# Shaping a nanobody interface against a DUF6922 protein

The target was a bacterial protein containing a DUF6922 domain. Its binding site was mostly helical, with aromatic and aliphatic side chains lying among charged residues and short stretches of loop.

Target sequence: MRKNKLPEFLKKYFWDVDFEKIDEEKGALFIIHRFLDRGNDKAIRWMWRTYSKNLISEVITKRRGFSPKTANFWADLLNIDKRKVVCLQTPYLKMRQMHWPY

Starting nanobody (VHH, 119 residues): EVQLVESGGGVVQPGGSLRLSCAASGSTSDVFFMAWYRQAPGKQRELVALISSNGFRYSADSVKGRFTISRVNAKDTVYLQMNSLRPEDTALYYCYMLRGGSTPNREYWGQGTLVTVSS

Co-folded model of the target and the binder:
């Protein structure tokens, strides 16, 4: 593996950016978010090997854009207080429709 | 530093049952979750079931209702109870452990135990 460059088998997850320019370290939060949302088992195991549990937990807790089902699954697996998970907060659940805030 | 030893595989008729066990040796203080994976000939390895350190359980849709993961004795031994077995469940079954930590997380794999479902 070349330093900070993602392995080629992950390219399919980054159709919307220039894959060759993605930096494993600088892009960590973006990469983790993508795999928690869309990764298969192989991508998620790569994520586990590459990033700490704490960094992965931060993404689930603080970022928007996860469905309630996805957020709930990862919060259970990571043993995260669901009251701290943005995508599981009452205003989001009342609407039942997630709007990306950007 | 951690070794996983599976047992309980064998040959069973369709509709039968087997119980797989996985014993972990070595340091198990930071176990994030343990899981069972399987790999059939010519197929990719797939997650079957997992159990987290706090008791959260997940099973793949293909085995939901038929397979149950459980833990005994302080989280260092896990079982997979396999009921209503089908020919498509034939595979090499692997125990898996993910240890959590600050960096990096550590993965461990057993050598596998073979399950054959045939008449």

All structures and effects described here came from computational prediction, and none was measured. Residues are numbered sequentially along each chain, without an antibody numbering scheme.

In the starting model, the binder's CDR1 and CDR2 loops gathered around target Leu77, CDR3 reached target Trp48 and Arg49, and framework residues met target Asp41 and Arg45. Each design was made from, and compared with, the best one so far, called the baseline.

## CDR2 and the CDR3 loop

The first design, Asn54→Ser/Gly100→Ser/Thr103→Val, underperformed the starting nanobody in silico. Binder Asn54 had hydrogen-bonded to target Asn79, while Gly100 had no steady partner and Thr103 only grazed target Ser52. The variant could not be placed reliably on the target, so its own contacts were unknown.

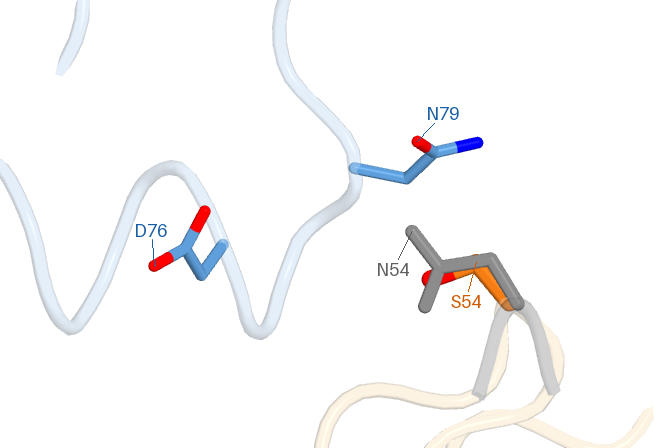
Asn54→Ser is overlaid on the earlier pose, with the old side chain gray, the new one orange, and target Asp76 and Asn79 blue. Dashes in these pictures mark polar contacts in a single prediction; a bond that most other predictions lack is treated as absent in the text.

Val31→Thr/Tyr58→Phe/Thr103→Val was predicted to weaken binding greatly. Of these binder residues, only Tyr58 had made a substantial contact, against target Phe73. Phenylalanine would preserve that ring, so the old contacts did not explain the loss, and no dependable new pose emerged.

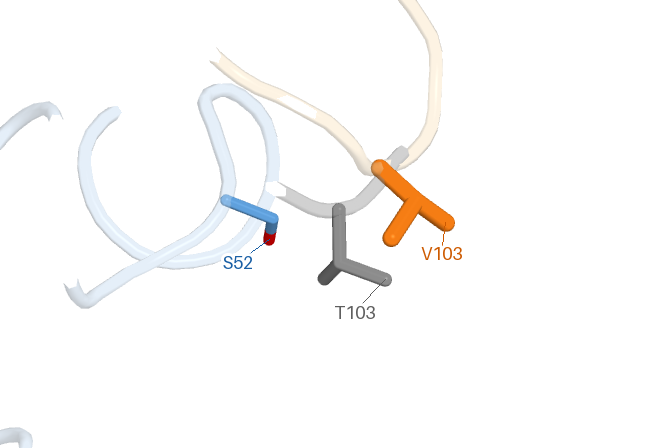
Thr103→Val is superimposed on the earlier pose beside target Ser52.

With Tyr58→Val/Ser102→Asn/Asn105→Asp, the modelled interaction became much weaker, and the pose was uncertain. Binder Ser102 had lacked a steady contact, but Asn105 had hydrogen-bonded to the backbone of target Trp48 and Tyr51. An aspartate side chain cannot donate hydrogen bonds as an amide does, which may have mattered, as may the loss of the ring against target Phe73.

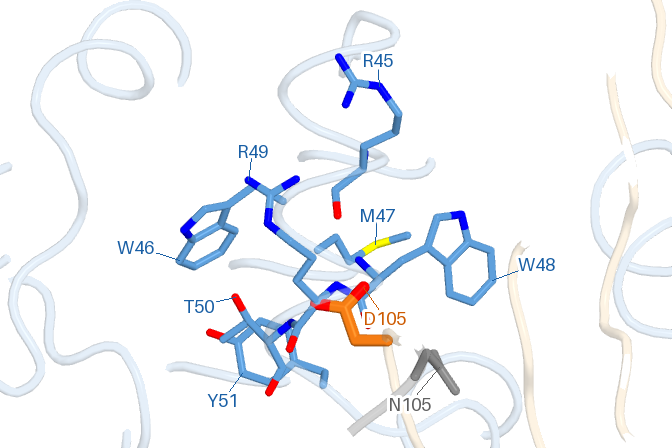
Asn105→Asp is overlaid on the earlier pose along target Arg45 through Tyr51.

Gly100→Ser/Ser102→Thr/Pro104→Arg outperformed the starting nanobody by a wide margin in silico and became the baseline. Binder Arg104 lay against target Arg49, which proline had only brushed, while Ser100 and Thr102 lightly touched target Lys53 and Ser52, respectively. New hydrogen bonds between the two backbones joined binder Thr103 to target Ser52 and binder Asn105 to target Trp48.

Binder Asn105 lost its packing against target Trp48, and binder Glu107 its salt bridge to target Arg45. Proline restricts backbone geometry, so its removal may have let the loop settle along the target, although this design alone could not apportion credit among the swaps.

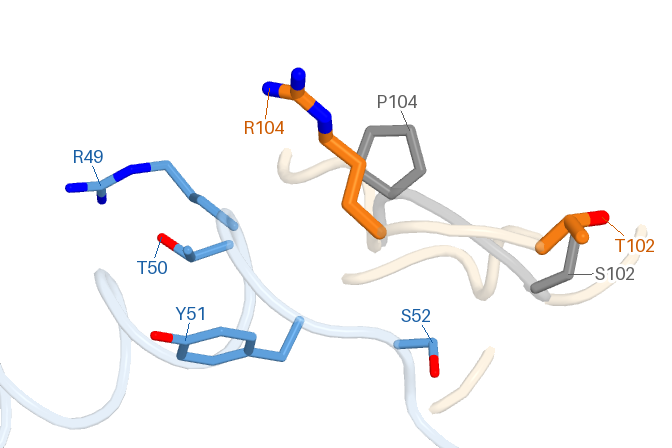
Pro104→Arg and Ser102→Thr appear with target Arg49, Thr50, Tyr51 and Ser52.

## CDR1 beside target Lys53

Phe32→Ile was expected to enhance affinity and was carried forward with the three CDR3 swaps. The binder's phenylalanine had contacted target Trp48, Lys53, Leu77 and Leu78. Isoleucine kept only Lys53, while binder Asn105 regained its packing against target Trp48. The smaller side chain may have let neighboring residues seat better, a reminder that touching more residues need not mean a better fit.

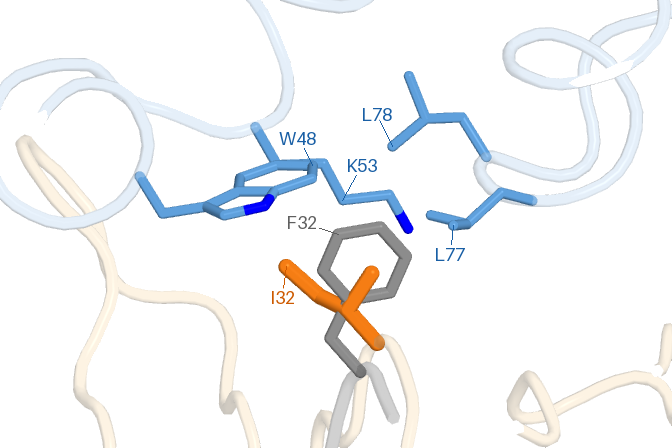
Phe32→Ile is shown among target Trp48, Lys53, Leu77 and Leu78.

## CDR3 along target Arg45 to Lys53

Asn105→His was predicted to weaken binding sharply. Asparagine had hydrogen-bonded to the backbone of target Trp48 and Tyr51, whereas histidine bonded to that of Tyr51 and Lys53. Binder Thr103 lost its backbone bond to target Ser52, and binder Ile32 its contact with target Lys53. The bulkier ring apparently made its contacts at the expense of the surrounding arrangement.

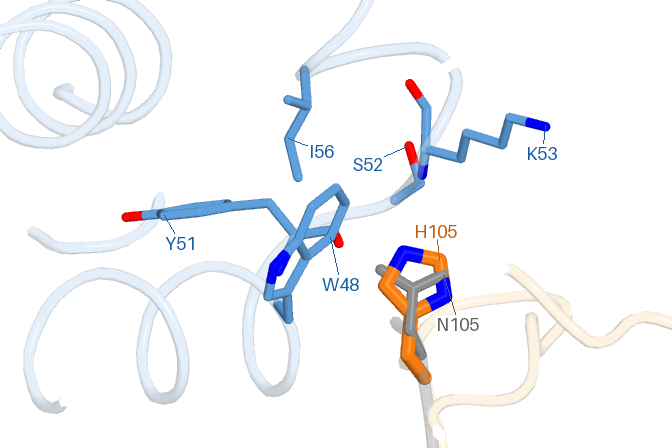
Asn105→His is shown with target Trp48, Tyr51, Ser52, Lys53 and Ile56.

Thr103→Tyr/Arg104→Leu/Asn105→Asp heavily underperformed the baseline in silico. The original binder segment had supplied backbone bonds to target Ser52 and Trp48, with Arg104 resting on target Arg49 and Thr50. Replacing all three residues plausibly disrupted that fit, but there was no trustworthy pose to confirm it.

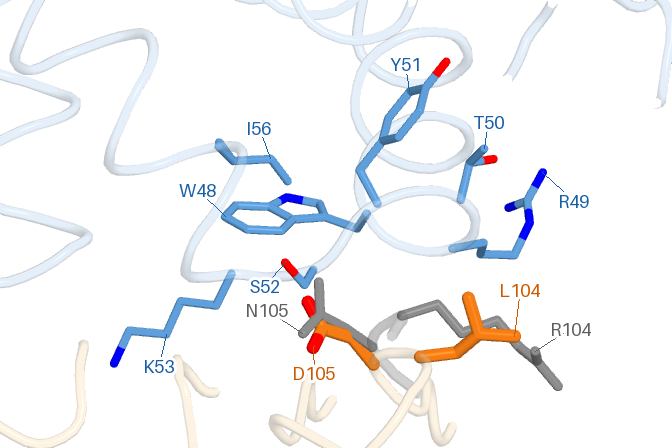
Asn105→Asp and Arg104→Leu are overlaid on the earlier pose near target Trp48 through Lys53.

For Phe56→Lys/Tyr96→Asp/Glu107→Trp, the modelled interaction grew far weaker. Binder Lys56 and Asp96 formed salt bridges with target Asp76 and Arg45, respectively, and binder Trp107 lay across target Arg45, Trp48 and Arg49. However, Phe56's packing against target Phe73 and Leu77 disappeared, along with Glu107's salt bridge to target Arg49 and Thr103's backbone bond. The new charge pairs seemed unable to repay those losses.

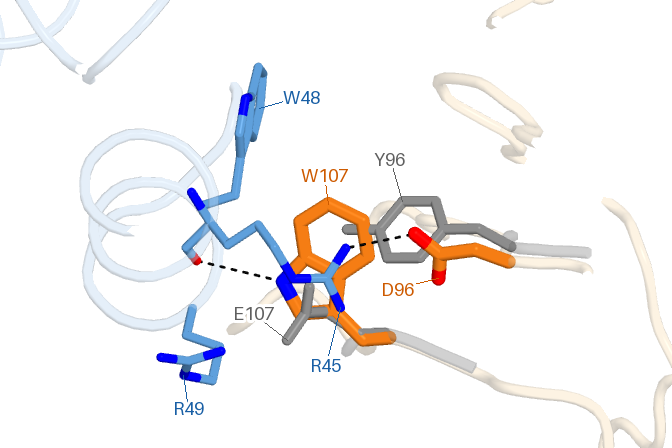
Glu107→Trp and Tyr96→Asp appear beside target Arg45, Trp48 and Arg49.

The reversion Arg104→Pro was expected to reduce affinity greatly. Contact with target Arg49 and Thr50 vanished, as did the backbone-to-backbone bonds of binder Thr103 and Asn105. New hydrogen bonds from binder Arg106 to target Trp48 and Tyr51 did not compensate. This single swap pointed to position 104 as important in the earlier CDR3 gain, whether through arginine's packing, the absence of proline, or both.

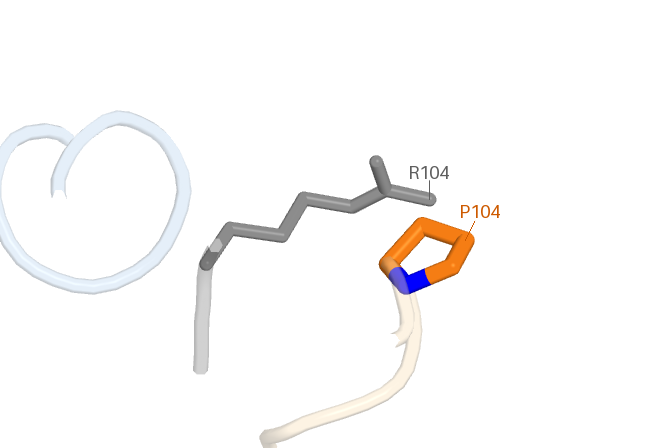
Arg104→Pro is shown with the old binder laid onto the new pose and no target residue near enough to draw.

## CDR2 and its neighboring loops

Ile32→Phe/Asn54→Ser/Arg104→Pro underperformed severely in silico. The pose shifted, bringing binder Phe32 against target Phe73 and Trp74, while Ser54 and Pro104 had no steady partners. Both CDR3 backbone pairings were again lost, consistent with the effect of proline alone, though the other swaps may have contributed.

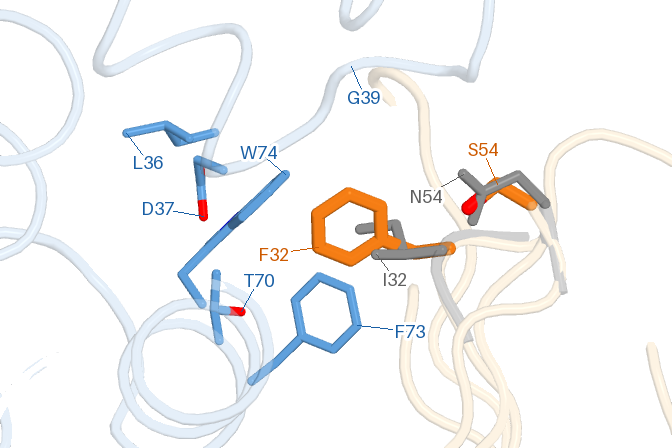
Ile32→Phe and Asn54→Ser are shown with the old binder laid onto the new pose, among target residues including Thr70, Phe73 and Trp74.

Phe56→Gly/Arg57→Thr/Thr103→Val was predicted to weaken binding markedly. The nanobody adopted a different pose, in which none of the new residues made steady contact. Binder Arg57 had made none before, so likelier causes were the loss of the Phe56 ring from target Phe73, Asp76 and Leu77, and of the Thr103 bond to target Ser52.

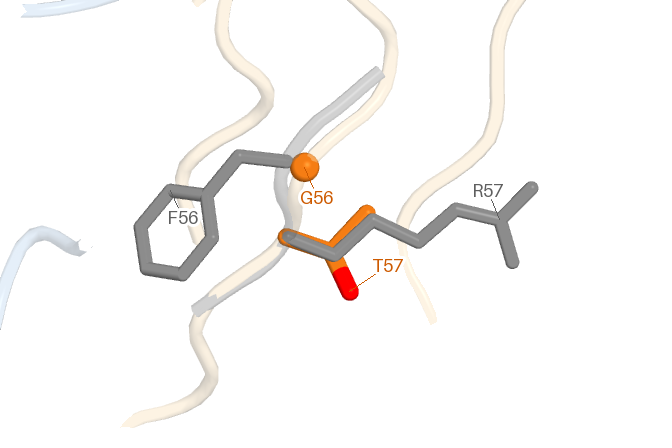
Phe56→Gly and Arg57→Thr appear with the old binder laid onto the new pose and no target residue within drawing range.

Asn54→Thr left predicted binding essentially unchanged, and the baseline kept asparagine. Threonine still rested against target Asn79 but no longer hydrogen-bonded to it, suggesting that this bond contributed little. Such bonds often merely replace those that both partners would make with water.

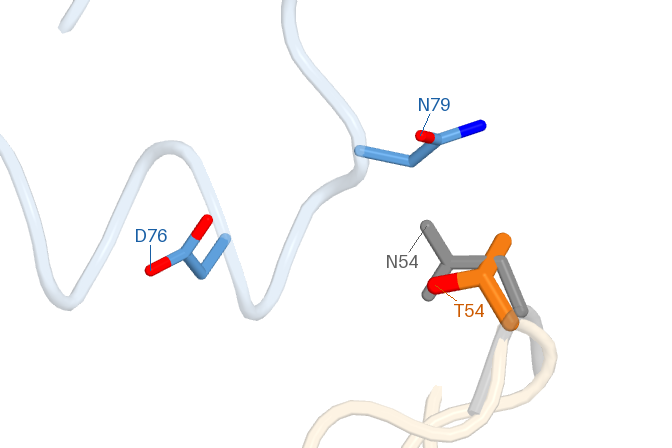
Asn54→Thr is shown beside target Asp76 and Asn79.

With Asn54→Tyr/Leu98→Val/Thr103→Asn, the modelled interaction became weaker. Binder Tyr54 still touched target Asn79, Val98 still met target Trp48, and Asn103 retained the backbone bond to target Ser52. The hydrogen bond to Asn79 was lost, but threonine had shed it without penalty, so the contacts left this outcome unexplained.

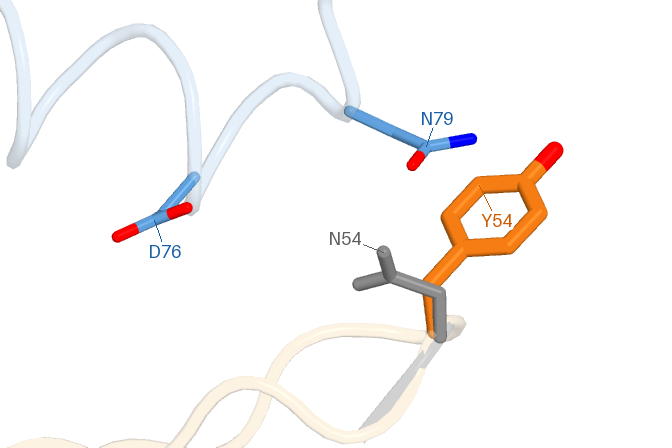
Asn54→Tyr appears next to target Asp76 and Asn79.

## The surface around target Leu77 and Trp48

Leu50→Tyr/Tyr96→Arg/Thr103→Met was expected to reduce affinity substantially. Binder Tyr50 kept the contact with target Leu77 and added Phe73. Arg96, however, only skimmed target Arg45, where tyrosine had packed, perhaps because like charges repelled. Binder Met103 also lacked the backbone bond to target Ser52, and Arg104 lost touch with target Thr50.

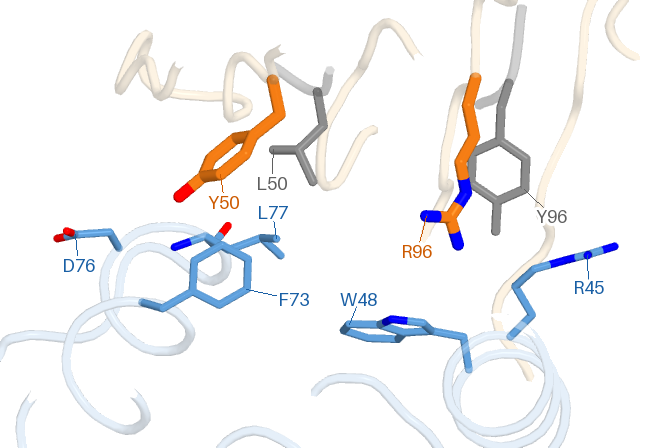
Leu50→Tyr and Tyr96→Arg are shown with target Arg45, Trp48, Phe73, Asp76 and Leu77.

Ile32→Val/Leu50→Ile/Glu107→Gln greatly underperformed in silico and yielded no reliable pose. Although each swap was conservative, neutral glutamine could not preserve the salt bridge to target Arg49. The aliphatic swaps also reshaped side chains that had met target Lys53 and Leu77, so charge was only one possible cause.

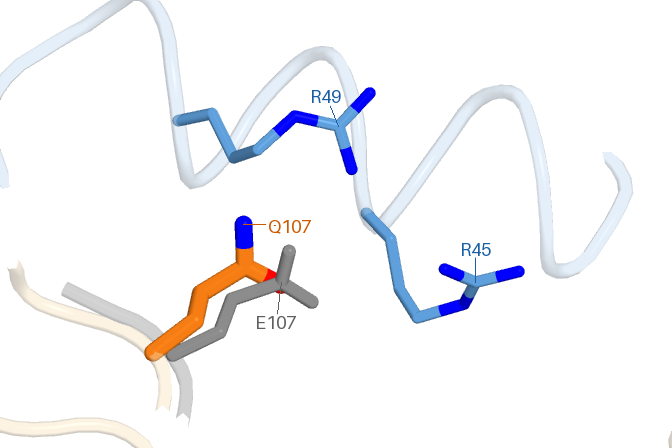
Glu107→Gln is superimposed on the earlier pose near target Arg45 and Arg49.

Leu50→Phe/Leu98→Pro/Arg104→Lys made the modelled interaction much weaker, leaving the binder's placement unresolved. The two leucines had rested on target Leu77 and Trp48, respectively. Lysine preserved the charge at binder position 104, but proline may have distorted CDR3, and phenylalanine may have fitted poorly.

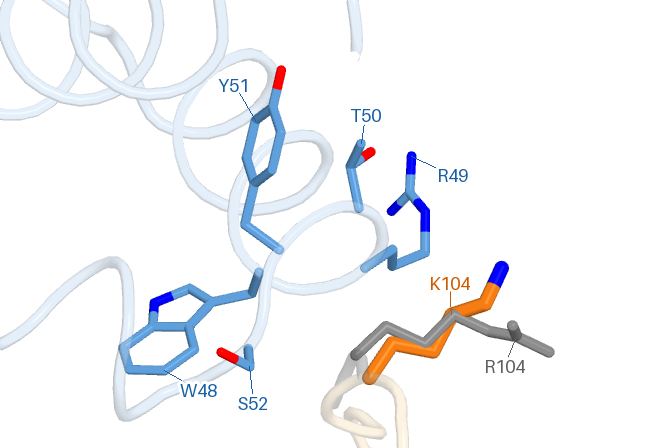
Arg104→Lys is shown with target Trp48 through Ser52.

Phe33→Leu/Asn54→Ser/Arg104→Pro was predicted to weaken binding severely, and no convincing complex emerged. Binder Phe33 had spanned target Trp48 and Leu77. Because proline at 104 had been very costly by itself, this design revealed little about whether leucine could replace that ring.

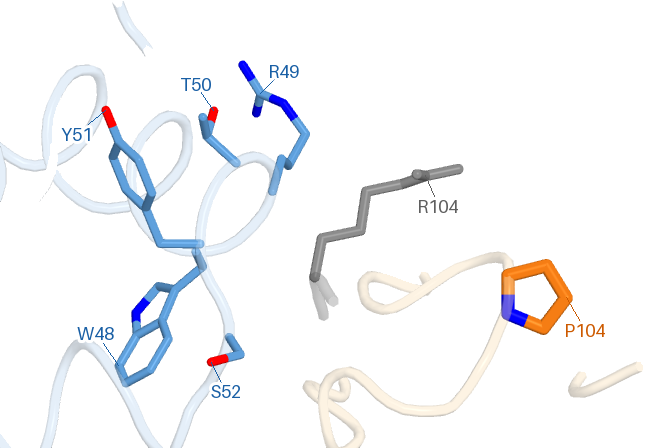
Arg104→Pro is overlaid on the earlier pose along target Trp48 through Ser52.

Phe33→Tyr/Phe56→Tyr/Thr103→Val underperformed the baseline in silico. Binder Tyr56 preserved phenylalanine's contacts, whereas Tyr33 kept target Leu77 but lost Trp48. CDR3 gave up both backbone pairings and the packing of Arg104. These losses apparently outweighed gains that included a salt bridge from binder Glu107 to target Arg45.

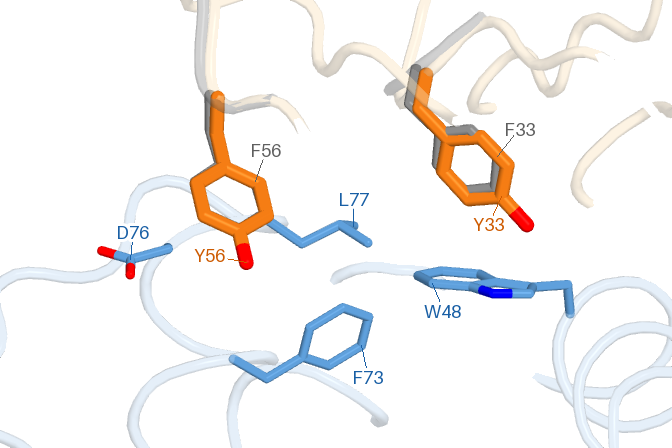
Phe56→Tyr and Phe33→Tyr appear with target Trp48, Phe73, Asp76 and Leu77.

## The backbone at target Ser52

Thr103→Ala was expected to reduce affinity. The backbone hydrogen bond to target Ser52 survived, so the contacts did not account for the decline. Threonine's branched, polar side chain may have helped the binder loop hold a suitable shape.

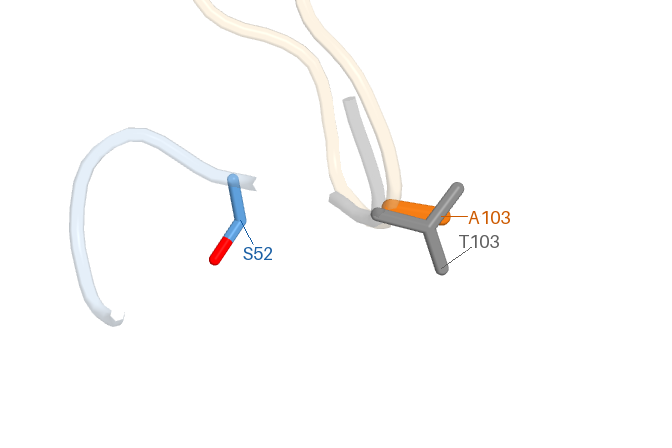
Thr103→Ala is shown beside target Ser52.

## The interface as a whole

The best design carried Phe32→Ile/Gly100→Ser/Ser102→Thr/Pro104→Arg. It far outperformed the starting nanobody in silico, and its interface was predicted with confidence.

Final sequence: EVQLVESGGGVVQPGGSLRLSCAASGSTSDVIFMAWYRQAPGKQRELVALISSNGFRYSADSVKGRFTISRVNAKDTVYLQMNSLRPEDTALYYCYMLRSGTTRNREYWGQGTLVTVSS

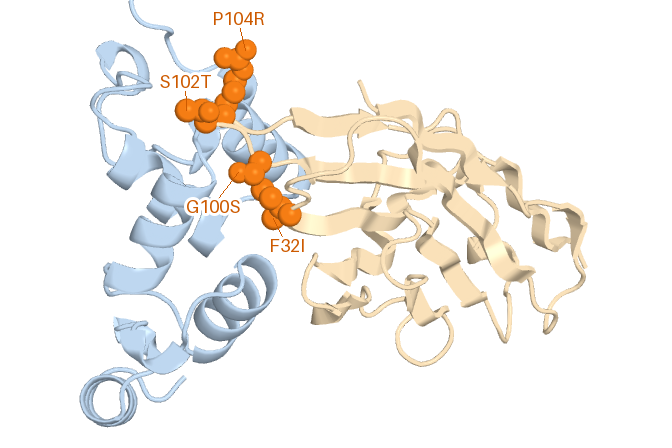
The whole final complex is shown with the target pale blue, the binder pale orange, and side chains that differ from the start as orange spheres.

The predictions favored a CDR3 that paired its backbone with target Trp48 and Ser52. Single swaps supported threonine over alanine at binder position 103, arginine over proline at 104, and compact asparagine over histidine at 105. In CDR1, they favored isoleucine over phenylalanine at 32, while position 54 in CDR2 accepted either asparagine or threonine.

The preferred model also covered target Trp48, Phe73 and Leu77 with the binder's aromatic Phe33, Phe56 and Tyr58 and aliphatic Leu50 and Leu98. It set binder Tyr96 against target Arg45 and acidic Glu107 against target Arg49. Evidence for these positions was less direct, since they changed only in combinations. Framework Tyr37 and Trp109, which met target Asp41 and Arg45, were never varied.

Above all, the predictions argued against proline at 104 and a histidine ring at 105. More tentatively, they disfavored removing the ring at 56, placing a charge at 96, or giving up the acid at 107. Added contacts brought no predicted net benefit in any design that lost the backbone pairing of CDR3.